Nanobody design against a bacterial methyltransferase

The target was a bacterial methyltransferase, with this sequence: MINKEKYTENYIIEPLVLQKFIRESEGVRNDICPSVGKEIGNFLYFLICLTKSKRILEIGTSIGYSTIWLAIGAKENEGSVHTIEASKRLKTEAENNINSAGLKEYVSFYEGLGEEVLDTLSCNYDFIFIDSATKSYDVLYEKSLSLLRTGGLLVFEDVLFACTGKRKAQREVMGAFNEKIINDKRVINSLLNIEDGIMLCMKT

The starting nanobody, numbered sequentially along its chain, was: QVQLVESGGGLVQPGRSLRLSCAASGYTIGNSEVAWYRQAPGKQRELVASIFGRTYTEYADSVKGRFTISRDNGKNTVYLQMNSLKPEDTAVYYCNVGNNRYWGQGTQVTVSS

Predicted structure:
Amino acid sequence: MINKEKYTENYIIEPLVLQKFIRESEGVRNDICPSVGKEIGNFLYFLICLTKSKRILEIGTSIGYSTIWLAIGAKENEGSVHTIEASKRLKTEAENNINSAGLKEYVSFYEGLGEEVLDTLSCNYDFIFIDSATKSYDVLYEKSLSLLRTGGLLVFEDVLFACTGKRKAQREVMGAFNEKIINDKRVINSLLNIEDGIMLCMKT
Amino acid sequence: QVQLVESGGGLVQPGRSLRLSCAASGYTIGNSEVAWYRQAPGKQRELVASIFGRTYTEYADSVKGRFTISRDNGKNTVYLQMNSLKPEDTAVYYCNVGNNRYWGQGTQVTVSS
Repeated sequence: MINKEKYTENYIIEPLVLQKFIRESEGVRNDICPSVGKEIGNFLYFLICLTKSKRILEIGTSIGYSTIWLAIGAKENEGSVHTIEASKRLKTEAENNINSAGLKEYVSFYEGLGEEVLDTLSCNYDFIFIDSATKSYDVLYEKSLSLLRTGGLLVFEDVLFACTGKRKAQREVMGAFNEKIINDKRVINSLLNIEDGIMLCMKT
Repeated sequence: QVQLVESGGGLVQPGRSLRLSCAASGYTIGNSEVAWYRQAPGKQRELVASIFGRTYTEYADSVKGRFTISRDNGKNTVYLQMNSLKPEDTAVYYCNVGNNRYWGQGTQVTVSS
């Protein structure tokens, strides 16, 4: 039987630190939401290399899985990653994971809610990745777009919860968000059916 | 069609150096993940060193500061420079490319007085 998702996974190259050190830990824990899979992680890395992005923002650090993907891309471009995590405990764990991966000099950690931390930032980012509570996406979109340079890329995860979400409220919230994006003249968008879905927004 | 040929292993005294080579044909190692693994008798195969992308390298704690992984994309070859060798480095060393997709046959490294 040919399963496209399983076939694709066999062709995705993942750094070894992510396979053993972090991915295995995520699989057995009850205190975190799983982060992106290796397909989206690799795609984020690809996009950072393609766009030569140097100033990268992540909202939703968790224990650092996507952060390491972003940081490896930042290292290729001699850039850096700013990452925001509300949980002091998870932020501390992510800092340890980034340090163990040898990527400490490429990542700056911010503690707090994404909505609040964004108000303290003034950087003109090239690339912004949002992987946080979907109920906050609308507010995060507006604030992130103002911090993104023209031609920059803003990426949202989990956008297919609009059709795959287990709860009606989750489907409705994400559906409304997706409708907002496709009608927003400030961006060129692309919705991709990868893992739980990603929405790409290029600021015009 | 893909071949990985390791060379450079052998018997050496503790404290000496060896350089392993892995020449690839039928597969372009480019910026893909390349790695060296080792397996000692009675033990599980373990990661020794890897390169991901252009610049990101990883090393097992037991070899940090002593071993260096590198590659020459023009020669389509991966190297492992092993300095200050210890008896516990004794193992068959395997070249791996493509995230566990292709493996060499292995080359024996024996560190013994």

All structures and changes in binding described here were predicted computationally, and none was confirmed by measurement.

Round 1 made two swaps in the binder, Y56W in CDR2 and R101L in CDR3, following which predicted binding was greatly reduced. Y56 had rested against target P15, I72 and L103 and hydrogen bonded to the backbone of target A101, while binder R101 had lain against target Y11. The variant could not be placed reliably on the target, so neither the larger ring nor the lost arginine could be singled out. The starting design remained the running best.

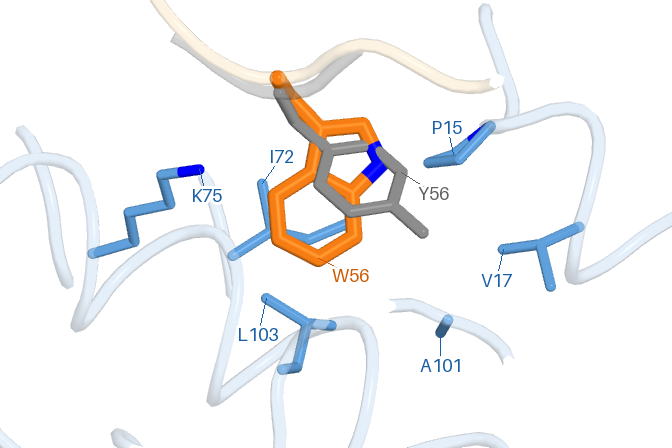
Y56W, overlaid on the earlier pose, with the old side chain in gray, the new one in orange and target residues including P15, I72 and L103 in blue. Here and below, any dashes link polar atoms that lie close in one sampled model; some don't hold up in repeat predictions, and the text doesn't count them.

In round 2, introducing F52W into CDR2 sharply lowered the predicted affinity. F52 had sat among target loop residues I13 and P15 and helix residues Y45, W69 and I72, a largely hydrophobic patch well suited to a phenyl ring. Tryptophan gave no dependable pose, perhaps because it was too bulky for the site, and the swap was dropped.

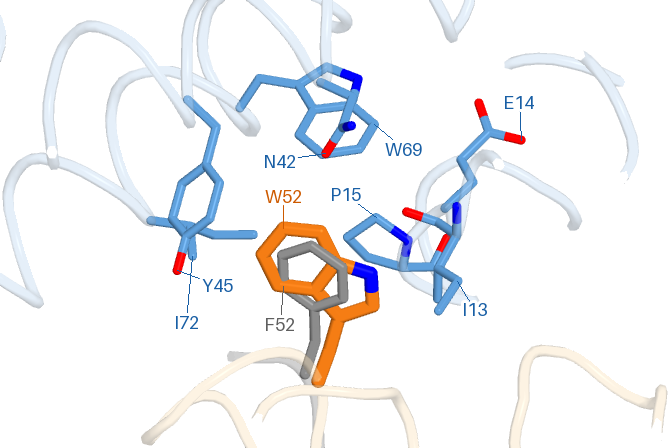
F52W among target I13, P15, Y45, W69 and I72.

Round 3 tried G53L in CDR2, owing to which the modelled complex weakened greatly. G53 had only grazed target Y45 and E76, and with leucine no clear binding mode emerged. Glycine takes little room and allows unusual backbone angles, either of which may have mattered next to binder F52. It stayed in place.

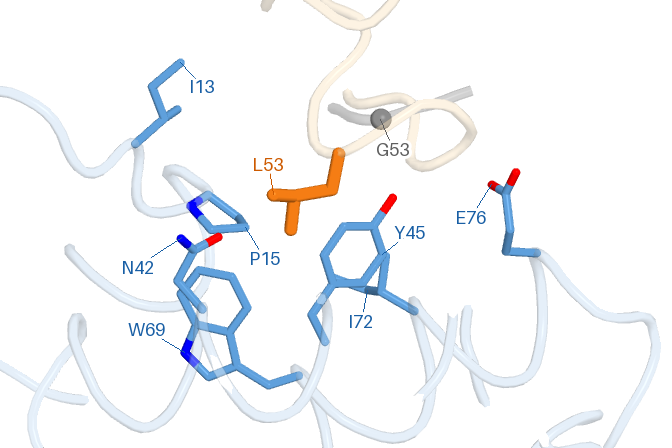
G53L near target Y45, I72 and E76.

Round 4 paired E33R in CDR1 with T55L in CDR2, and predicted binding was enhanced. Binder residue 33 leaned on target I13 both before and after its charge was reversed. T55 had made a backbone hydrogen bond to target E76, whereas L55 lay against target K75, whose long carbon stem can suit a nonpolar neighbour. The share of each swap was unclear, and both entered the running best.

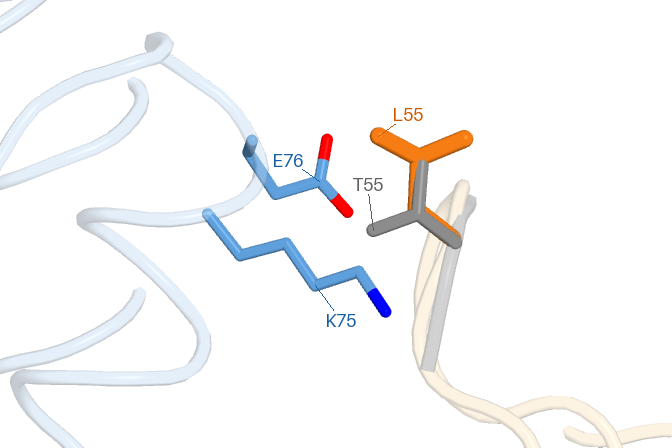
T55L beside target K75 and E76.

In round 5, introducing L55V and E58Y into CDR2 and N100S into CDR3 raised the predicted affinity. V55 touched target E76 as well as K75. E58 had contacted target P15 and L16 and hydrogen bonded to the backbone of L16 and V17. Y58 instead spread over target V17, K20, F21 and A101, a mostly nonpolar surface that plausibly suited a ring better than a carboxylate. Binder S100 just brushed target L16, where the asparagine had made no lasting contact.

The pose also shifted. Binder R33 gained a hydrogen bond to the backbone of target E14 and contact with L16, and binder F52 reached target E14. Meanwhile, binder R54 lost its bond to the backbone of target E76, and binder Y56 left target P15. With so much moving, no single swap could be credited. All three were carried forward.

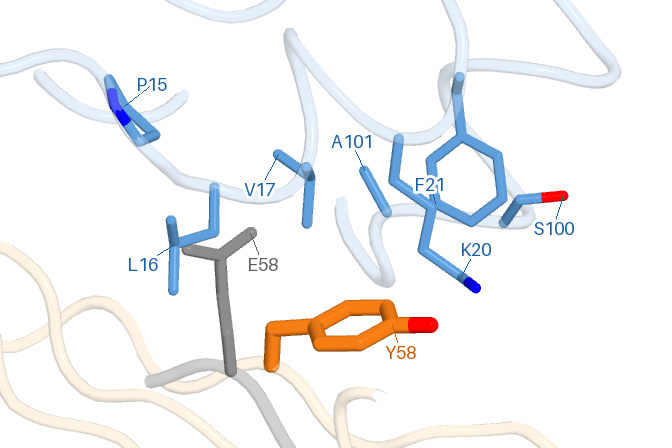
E58Y with target L16, V17, K20, F21 and A101.

Round 6 combined F52Y, R54Q and S100I in the binder, and the modelled complex became much weaker. There was no trustworthy pose to inspect. Tyrosine would have brought a hydroxyl into the hydrophobic site of F52, glutamine could not keep the salt bridge from R54 to target E76, and isoleucine added bulk near target L16. Any of these could have contributed, and none was kept.

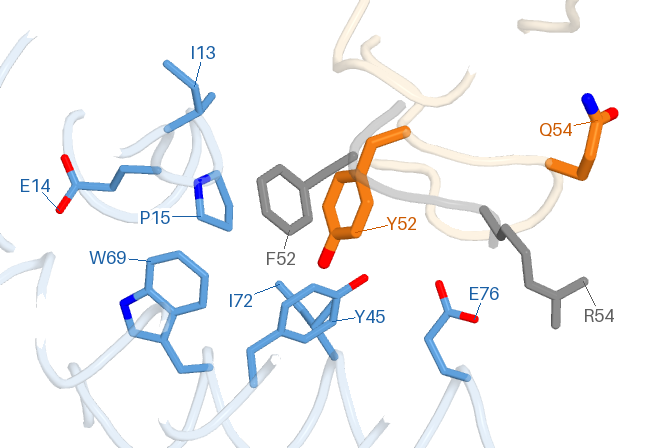
F52Y and R54Q, overlaid on the earlier pose, with target P15, Y45, W69, I72 and E76.

Following R33Q, the only swap in round 7, predicted binding was enhanced. Glutamine kept the arginine's contacts with target I13 and L16 and its hydrogen bond to the backbone of E14. It added contact with target P15 and a hydrogen bond to the backbone of L16. An amide can both donate and accept hydrogen bonds, which probably suited this exposed stretch of main chain. Although binder R54 lost a backbone hydrogen bond to target E76, the variant became the running best.

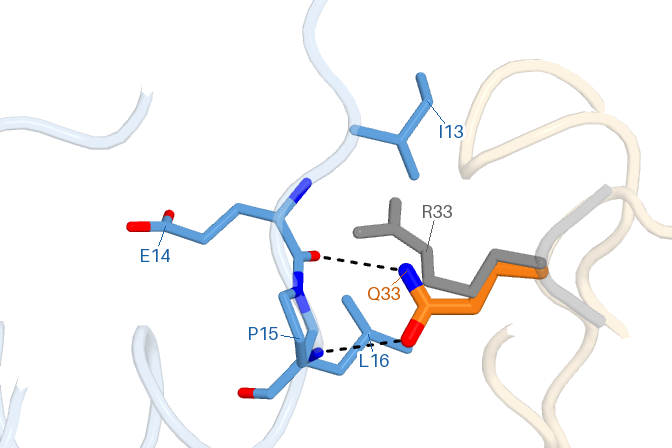
R33Q along target I13, E14, P15 and L16.

In round 8, introducing F52T, R54F and S100A into the binder greatly lowered its predicted affinity. Of the broad patch that F52 had covered, T52 reached only target P15. F54 gave up the salt bridge to target E76 and found no stable partner, while binder A100, like the serine, merely skimmed target L16. The lost packing and charge pairing were the likely causes, and the set was discarded.

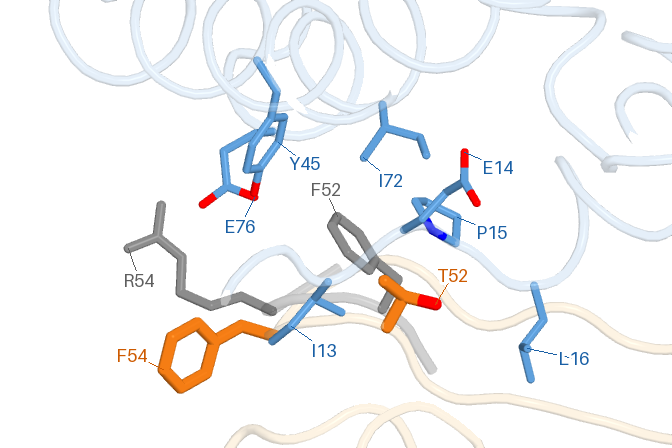
F52T and R54F with target I13, P15, Y45, I72 and E76.

Round 9 brought A35E in CDR1 together with G53A and Y58V, owing to which the modelled complex weakened severely. The variant had no reliable pose. A35 had lightly touched target L16, so glutamate may have put a charge beside a nonpolar side chain. Alanine added a methyl group near target Y45, and valine was probably too short to span target V17, F21 and A101 as Y58 had. These effects could not be separated, and the running best stood.

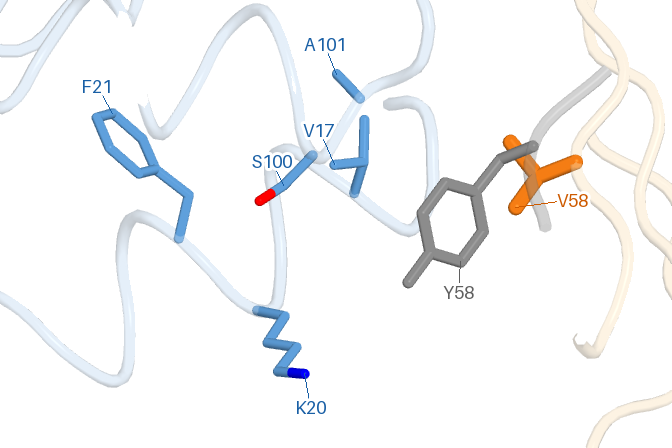
Y58V facing target V17, F21 and A101.

Following Q33R and Y56V in round 10, predicted binding was greatly reduced, and no convincing pose was found. Restoring arginine undid round 7, but the round 5 design had docked with R33 and differed from this variant only at position 56. That pointed to Y56V, which presumably gave up the tyrosine's packing against target V17, I72 and L103 and its hydrogen bond to the backbone of A101. Neither swap was retained.

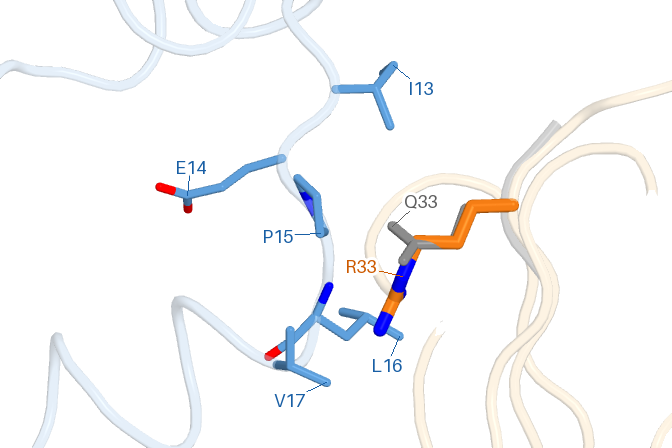
Q33R, overlaid on the earlier pose, beside target I13, E14, P15 and L16.

In round 11, introducing Y56W alone sharply lowered the predicted affinity. Tryptophan kept the tyrosine's contacts, including the hydrogen bond, and added packing against target P15 and A101. Elsewhere, binder K64 gained a hydrogen bond to the backbone of target S100, and binder V55 lost its backbone hydrogen bond to target K75. These contacts did not readily explain so large a drop. Tyrosine was kept.

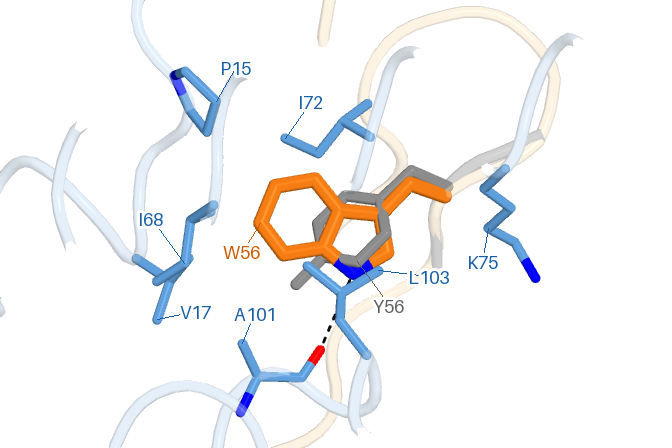
Y56W among target P15, V17, I72, A101 and L103.

Round 12 joined Q33I with G53L, and the modelled complex weakened greatly. I33 still touched target I13 and L16 but lost P15 and the hydrogen bonds to the target backbone, which a hydrocarbon side chain cannot make. L53 pressed against target Y45. Binder Y56 gained contact with target P15, and the hydrogen bonds of binder K64 and V55 changed as in round 11. Losing the amide and replacing the glycine were both plausible costs, and the pair was dropped.

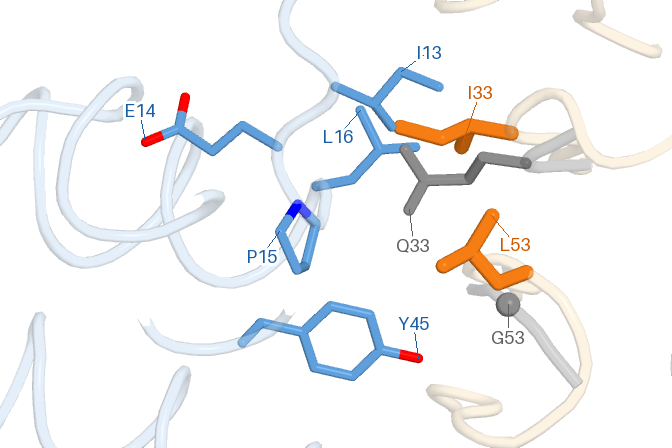
Q33I and G53L with target I13, E14, P15, L16 and Y45.

Following V55F, Y56W and Y58W in round 13, predicted binding was reduced. F55 stayed against target K75 and E76 but lacked the valine's backbone hydrogen bond. W56 extended its packing to target P15, I68 and A101, and W58 kept the tyrosine's contacts while hydrogen bonding to the backbone of target S100. Binder Y37 reached target K20, and binder R54 regained a backbone hydrogen bond to target E76. The drop was smaller than with Y56W alone, suggesting partial compensation by the other swaps, but the running best was unchanged.

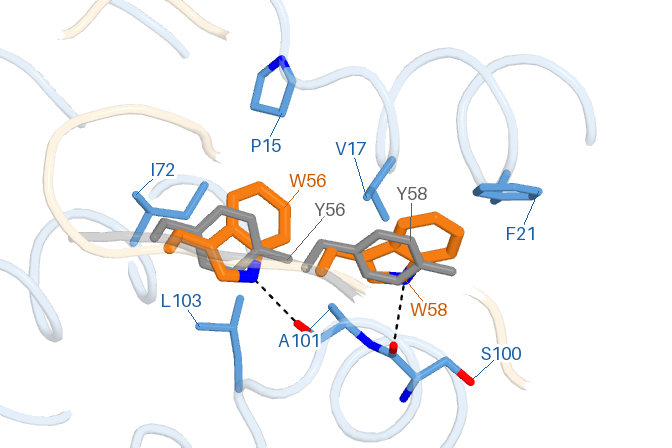
Y56W and Y58W with target V17, F21, I72, S100, A101 and L103.

In round 14, introducing F52V greatly lowered the predicted affinity. Valine held on to target P15 but lost I13, E14, Y45, W69 and I72, just as threonine had. Together with the tryptophan result, this suggested a site that smaller side chains underfilled and a larger one overcrowded. Phenylalanine stayed.

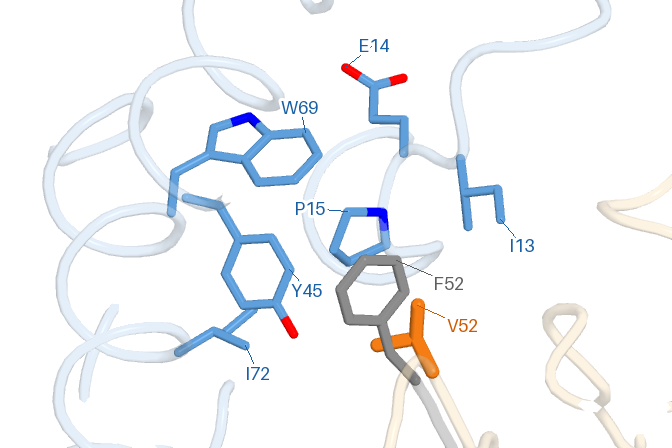
F52V with target I13, P15, Y45, W69 and I72.

Round 15 tested Q33L and Y56M, owing to which the modelled complex became far weaker. Its pose was too uncertain to read contacts from. Leucine could not have reproduced the glutamine's hydrogen bonds to target E14 and L16, and methionine offered neither a flat ring for target I72 and L103 nor a hydroxyl for A101. Either loss may have mattered, and both swaps were set aside.

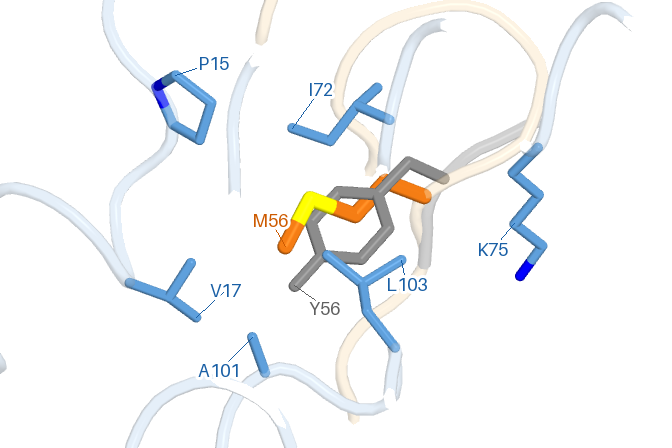
Y56M near target V17, I72, A101 and L103.

The best design overall came from round 7. It carried E33Q, T55V, E58Y and N100S relative to the starting nanobody and was predicted to bind far better, with a confidently modelled interface. Its sequence was: QVQLVESGGGLVQPGRSLRLSCAASGYTIGNSQVAWYRQAPGKQRELVASIFGRVYTYYADSVKGRFTISRDNGKNTVYLQMNSLKPEDTAVYYCNVGNSRYWGQGTQVTVSS

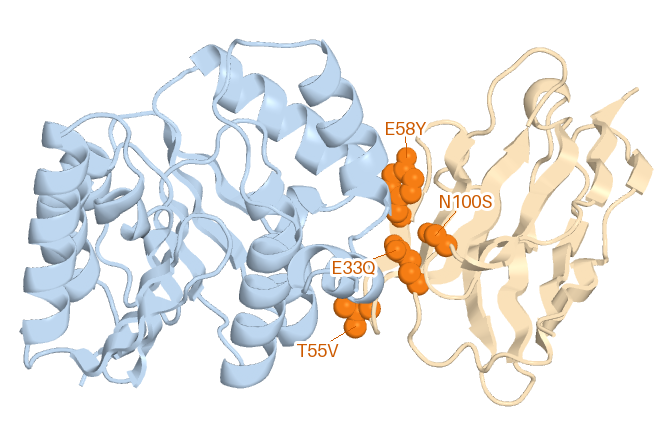
The whole final complex, with the target in pale blue, the binder in pale orange and the side chains that differ from the start as orange spheres.

The predictions favored an interface carried by CDR2 and position 33 of CDR1. They preferred phenylalanine at binder position 52, filling the patch around target I13, P15, Y45, W69 and I72, and glutamine at 33, hydrogen bonding to the backbone of target E14 and L16. At 56 they preferred tyrosine, lying against target V17, I72 and L103 and bonding to the backbone of A101. On the less direct evidence of combined swaps, they also favored tyrosine at 58 over target V17 and F21, arginine at 54 opposite target E76, and a compact nonpolar side chain such as valine at 55 beside target K75. They argued against resizing binder F52 or Y56, and against designs that replaced G53 or put a purely hydrophobic residue at 33. Larger aromatic rings sometimes touched more of the target without improving predicted binding.